# A minibinder against a winged helix-turn-helix regulator

Our target was a winged helix-turn-helix transcriptional regulator from Streptomycetaceae.

Target sequence: MNEKCADETCPVARAVEILDGKWTMLVIRDLLGGTRRFSELRASLAGISPKTLTDRLRSLEEHGLLRRVIHAEVPPRVEYTLTDTGLGLEPAIRALGAWGATMTPAPAGTPAAGVR

Starting binder: MRREEAERIVERFRDIRRDIWRFILRNRSRYSEKQFSDYAQDPVMLNAILEVDVDDEEAFELARREAYEVLAELMDEAGLDDEELRRELEELRN

Predicted starting complex, target first:
Amino acid sequence: MNEKCADETCPVARAVEILDGKWTMLVIRDLLGGTRRFSELRASLAGISPKTLTDRLRSLEEHGLLRRVIHAEVPPRVEYTLTDTGLGLEPAIRALGAWGATMTPAPAGTPAAGVR
Amino acid sequence: MRREEAERIVERFRDIRRDIWRFILRNRSRYSEKQFSDYAQDPVMLNAILEVDVDDEEAFELARREAYEVLAELMDEAGLDDEELRRELEELRN
Repeated sequence: MNEKCADETCPVARAVEILDGKWTMLVIRDLLGGTRRFSELRASLAGISPKTLTDRLRSLEEHGLLRRVIHAEVPPRVEYTLTDTGLGLEPAIRALGAWGATMTPAPAGTPAAGVR
Repeated sequence: MRREEAERIVERFRDIRRDIWRFILRNRSRYSEKQFSDYAQDPVMLNAILEVDVDDEEAFELARREAYEVLAELMDEAGLDDEELRRELEELRN
């Protein structure tokens, strides 16, 4: 078991703080597929509340991992796109997916979706 | 509360959202890029909040409270000083 990094220079601790929470990495995963509207992200992340999704998007934006594209229509249309820094997470997300595909939850679970 | 009444409340929130956003657009030059970007996100989040199942009374009352709070805060932050619009919003508070 890994001991928590207490040093602010620890890269893993830094990543954990940015990617904290169930939904954050899943938002990034969805955005790896391209620009998404808020409603498209909500539909893909079944069960996420609008406030939770908004908070996650704002946090990722504050860390420079995504940007908003605003179409100033009435009502507005807002789209989200990963920055180059956010796209840099793609290998990590794919590695987590590959590892997750090998992990089967105890008897109550089903195998994860196939590695692609 | 009757379904028709709940649906009217949702539609009134949508009308207020539209009016607030139009004010923000007319006053675009007043805001920084960050302010404008943040203000545009609220109407989008509100649309999702208002897609609530009005037959689920607990979910509806939560959505109603959240919609009021989002819009009231947005009016304040954007500097929208419209007494009639504020009164219309207050009529929707639970």

Every structure and outcome here was computed, so prediction rather than measurement decided how each design fared.

## The target's loop and the binder's second helix

We begin with the binder swaps W21L and I49A, which scored far below our reference, the starting design. W21 had rested against target A72, V74 and P76 and hydrogen-bonded to the E73 backbone, while I49 had touched target P50. Both replacements were smaller, and leucine's side chain offered no hydrogen bond, but the variant could not be placed reliably enough to see what was lost.

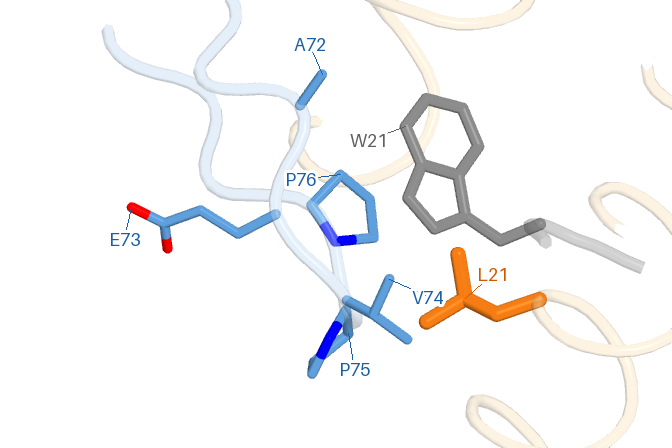
W21L overlaid on the reference pose, with the old side chain gray, the new one orange and target A72 through P76 blue. In every panel, a dashed line is a polar contact in that particular model; some don't hold up in repeat predictions, and the text doesn't count them.

Next came Q41Y with A48I, and predicted binding was much weaker. Q41 had hydrogen-bonded to target Y80, and A48 had sat against target R42 and P50. The larger side chains may have crowded this face of the second helix, though no dependable pose emerged.

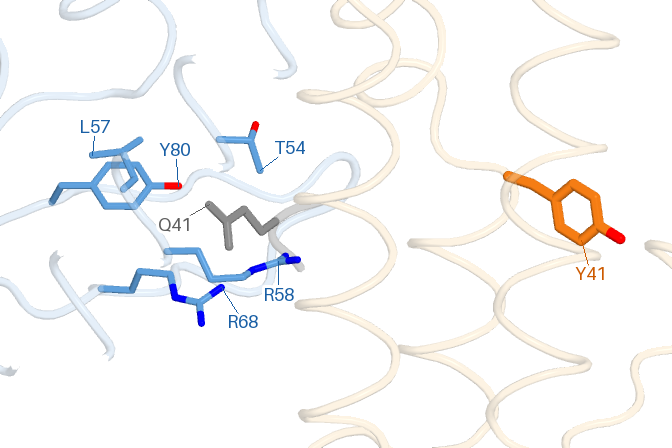
Q41Y overlaid on the reference pose, near target R58, R68 and Y80.

For D38G with V44G, the predicted effect was strongly negative. D38's salt bridge to target R68 disappeared, and V44's packing against target F38, P76 and V78 dwindled to a graze of F38. Binder W21 also lost much of its hold on the loop, and new contacts elsewhere did not compensate. Besides removing side chains, the glycines may have loosened the helix.

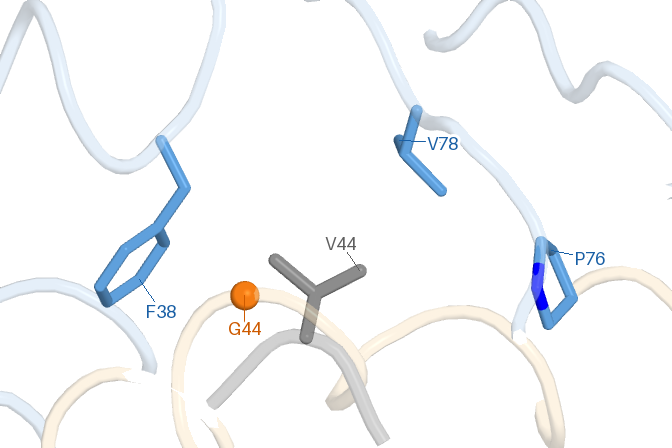
V44G beside target F38, P76 and V78.

S37T, on its own, scored about level with the reference and was not kept. Serine had hydrogen-bonded to target R68, whereas threonine leaned against R68 and I70, apparently an even trade.

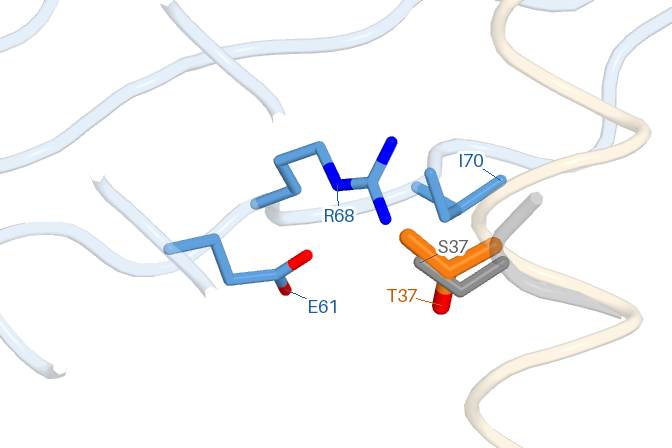
S37T with target E61, R68 and I70.

The pair Q41L and A48L scored far below the reference. Leucine could not reproduce Q41's hydrogen bond to target Y80, and it added bulk where A48 had met target R42 and P50. With the pose uncertain, either could have been responsible.

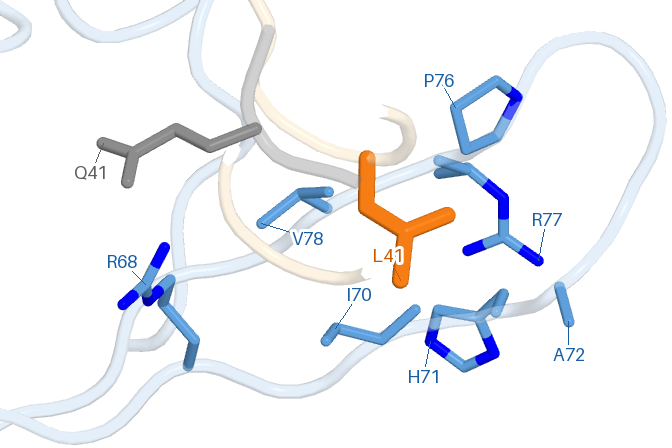
Q41L superimposed on the reference pose, with target R68, I70, P76 and V78.

With R17W and E51D, predicted binding was weaker. In the first helix, tryptophan packed against target P75 and P76, where arginine had only brushed P75. But E51's salt bridge to target R42 vanished, probably because aspartate was too short, and that loss may have outweighed the added packing.

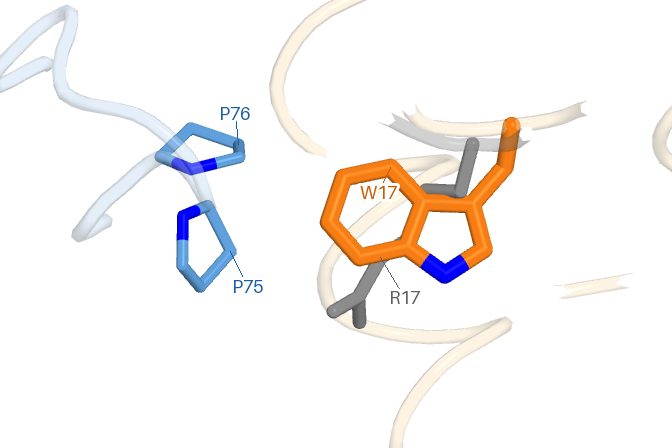
R17W next to target P75 and P76.

Q41L then returned alongside I49S, with a strongly negative predicted effect. These swaps removed the polar group that had met target Y80 and the hydrophobic side chain that had met target P50. Both were plausible costs, but there was no trustworthy pose in which to check them.

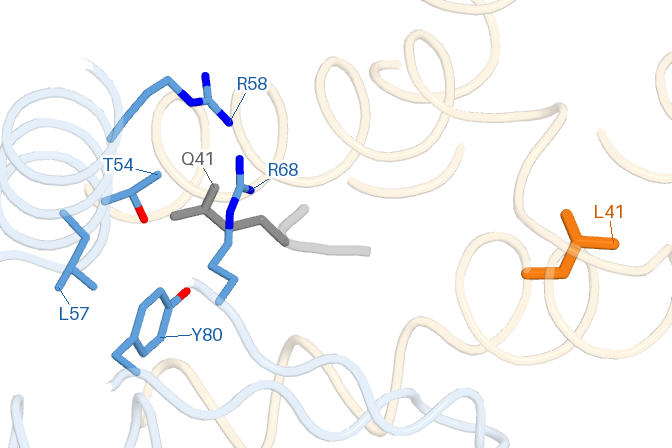
Q41L placed on the reference pose, among target T54, R58, R68 and Y80.

R17Y with A40V scored far below the reference. R17 had scarcely reached target P75, while A40 had nestled against target I70. Valine, branched and less suited to a helix, may have fitted poorly, but the binder's uncertain placement left the cause open.

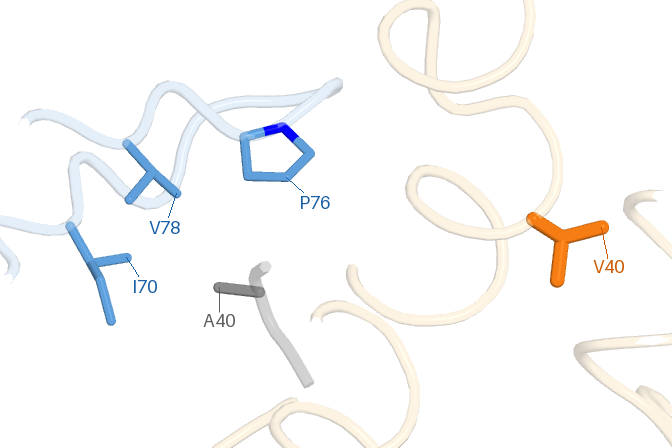
A40V overlaid on the reference pose, beside target I70, P76 and V78.

When W21V was combined with Q41Y, predicted binding was much weaker. This round altered both the tryptophan on the target's loop and the glutamine bonded to target Y80. No reliable arrangement emerged, and neither swap could be singled out.

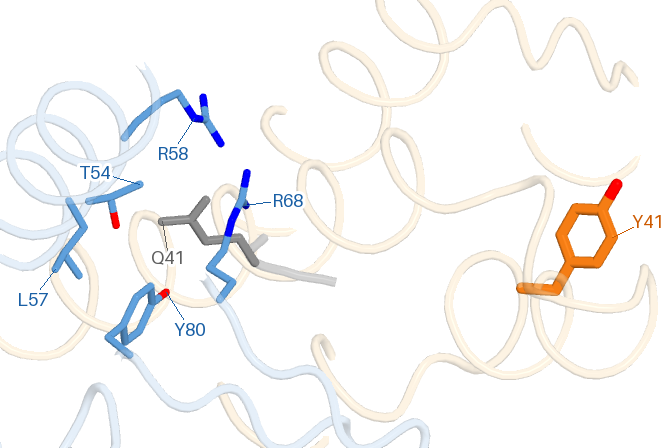
Q41Y superimposed on the reference pose, with target T54, R58, R68 and Y80.

The predicted effect of W21Y with M45L was strongly negative. Tyrosine kept target V74 and P76 but lost A72 and the hydrogen bond to E73. Leucine kept target P50 and T54 but lost K51, and binder R22 let go of target V74. Notice how conservative both swaps were: exact shape and reach seemed to matter.

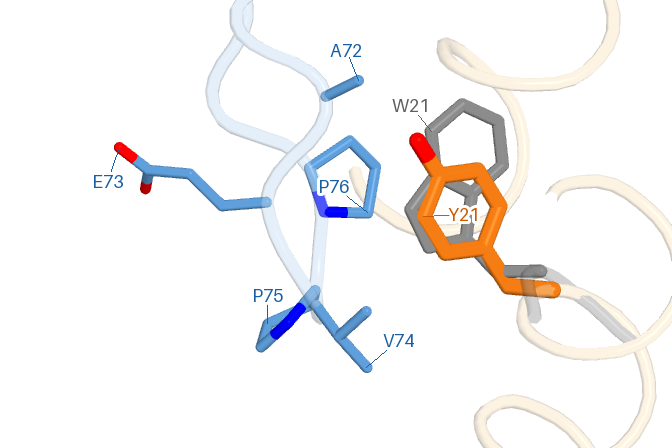
W21Y against the target loop from A72 to P76.

W21F and S37Y together scored far below the reference. Phenylalanine lacked the ring NH with which tryptophan could bond to the target's E73 backbone, and tyrosine put a large ring where serine had bonded to target R68. These remained chemical guesses, since the pose was unresolved.

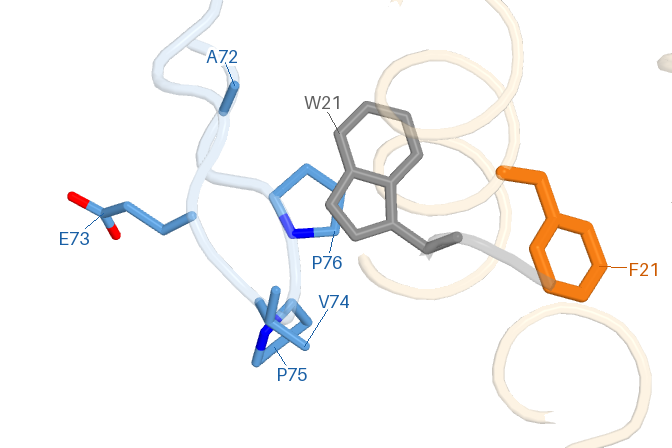
W21F placed on the reference pose, beside target A72 through P76.

## Around the target's R58, R68 and A72

Q41E with A67V scored above the reference and took its place. Glutamate kept the hydrogen bond to target Y80, packed against T54, R58 and Y80, and formed salt bridges with R58 and R68. Nearby contacts shifted: binder D38 gained packing on target R58 and binder M45 on target F38, while binder S37 lost its backbone bond to R68 and binder V44 left V78. Position 67, in the binder's third helix, made no lasting target contact before or after. An acid between two arginines was thus the likelier explanation, although Q41E was never tested alone.

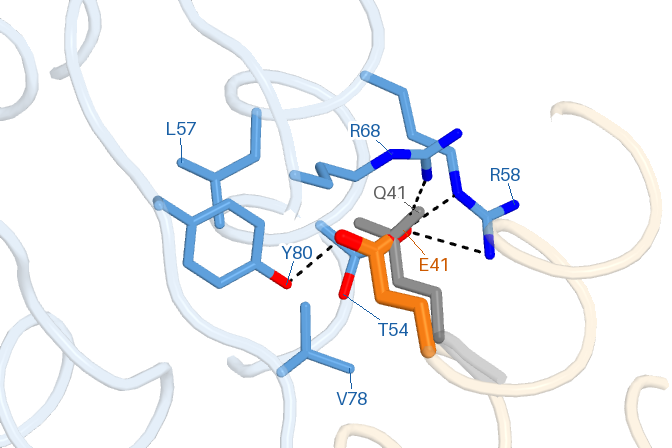
Q41E among target T54, R58, R68 and Y80.

On that new reference, L25F with I49V gave weaker predicted binding. Position 25 still touched target A72, and position 49 still touched target P50. The losses lay elsewhere, as binder R22 left target V74 and binder E41 and M45 both left target T54. Perhaps the altered sizes changed how the binder sat.

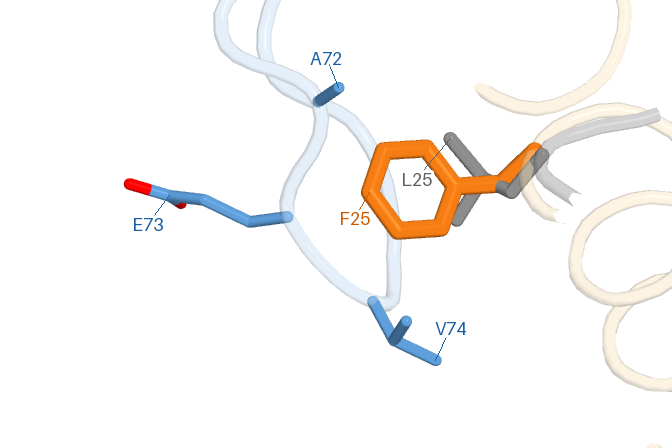
L25F near target A72, E73 and V74.

The single swap S37A had a positive predicted effect and was carried forward. By now serine was simply packing against target I70, and alanine did the same. The salt bridge from binder E51 to target R42, seen in the starting design, also reappeared. The local contacts did not explain the gain, but alanine's preference for helices may have helped.

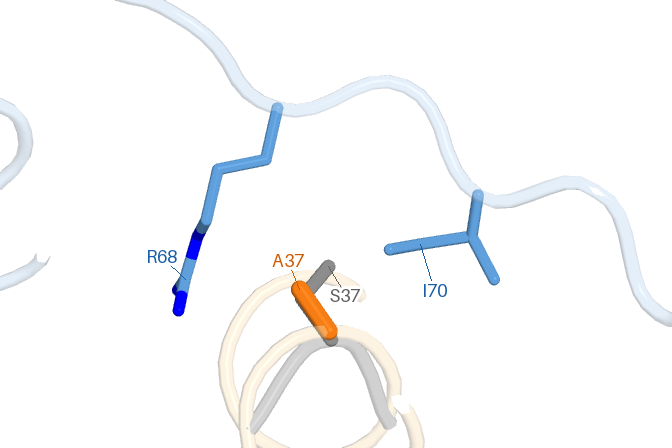
S37A beside target R68 and I70.

## The target's prolines and F38

With P43I and N47M, predicted binding was stronger, and both swaps entered the reference. Isoleucine kept proline's contact with target P76, while methionine reached target P75 from a position that had lacked a steady partner. Binder F36 gained target A72, although binder R22, E41 and M45 each shed some packing. Wider hydrophobic coverage of the loop may have helped, as may replacing a helical proline; the round did not separate the two.

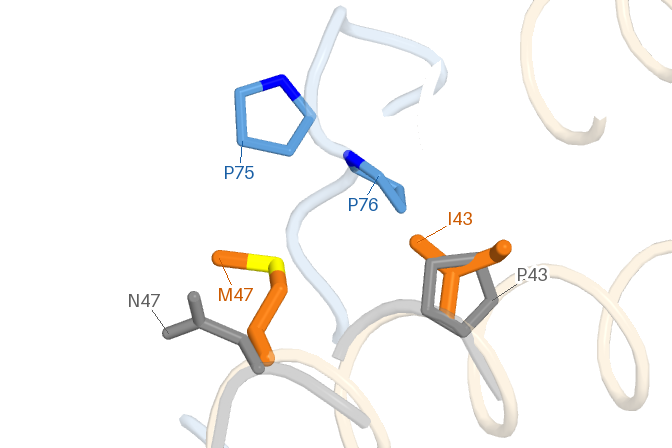
P43I and N47M with target P75 and P76.

V44N with M45V scored below that reference. Asparagine exchanged valine's packing on target F38 and P76 for contact with V78 and hydrogen bonds to the P76 and V78 backbone. At position 45, valine touched target F38 but gave up methionine's contacts with P50, K51 and T54. The new hydrogen bonds apparently did not repay the lost packing.

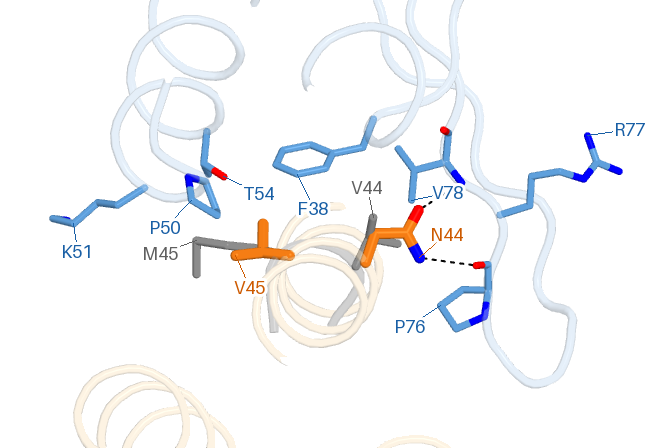
V44N and M45V among target F38, P50, K51, T54, P76 and V78.

## The target's arginines and Y80

For E41Y with A48K, the predicted effect was strongly negative. The binder adopted a different pose, with tyrosine meeting target R42 in place of glutamate's partners T54, R58, R68 and Y80. Lysine only grazed target R58, whereas alanine had fitted against R42 and P50. Removing an acid and adding a long, positive side chain probably suited this basic surface poorly.

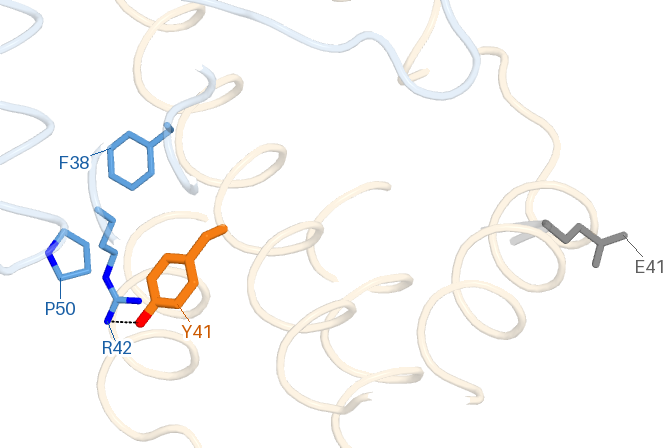
E41Y with target F38, R42 and P50, the old binder overlaid on the new pose.

D38S with E41H gave much weaker predicted binding. Both acids had formed salt bridges with target R58 and R68, and neither replacement offered a negative charge. Lost charge pairing was the likely cause, though the variant could not be positioned with confidence.

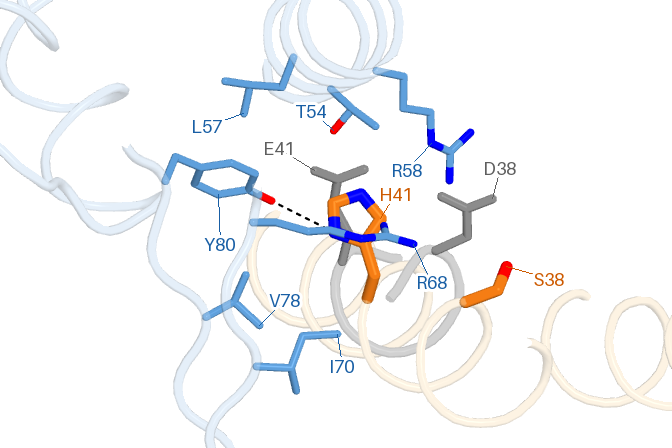
E41H and D38S near target T54, R58, R68 and Y80.

## The interface as a whole

The best design carried S37A, Q41E, P43I, N47M and A67V. It scored far above the start, and its interface was predicted with confidence.

Final binder: MRREEAERIVERFRDIRRDIWRFILRNRSRYSEKQFADYAEDIVMLMAILEVDVDDEEAFELARREVYEVLAELMDEAGLDDEELRRELEELRN

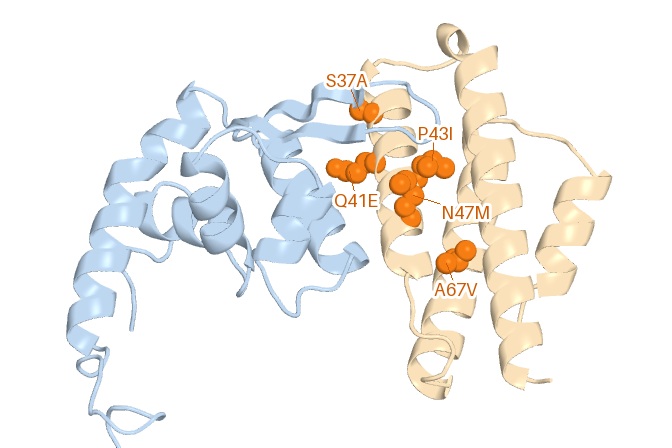
The final complex, with the target pale blue, the binder pale orange and side chains that differ from the start as orange spheres.

So what did this target want? First, the predictions favored acids facing its arginines: binder D38 and E41 at target R58 and R68, binder D42 at target R58, and binder E51 at target R42. E41 also supplied the hydrogen bond to target Y80.

They also favored hydrophobic side chains of matched size. Binder W21 both covered the target's loop and bonded to its backbone, with L25, F36, I43 and M47 packing along the same loop. Binder V44, M45 and I49 covered the patch around target F38, P50 and T54. Small alanines suited binder positions 37 and 40, against target I70, and position 48, against target R42 and P50.

The warnings came from paired swaps, so individual blame remained uncertain. The predictions disfavored designs that replaced W21, removed or shortened the interface acids, enlarged A40 or A48, trimmed M45 or I49, or put glycine or asparagine in place of V44.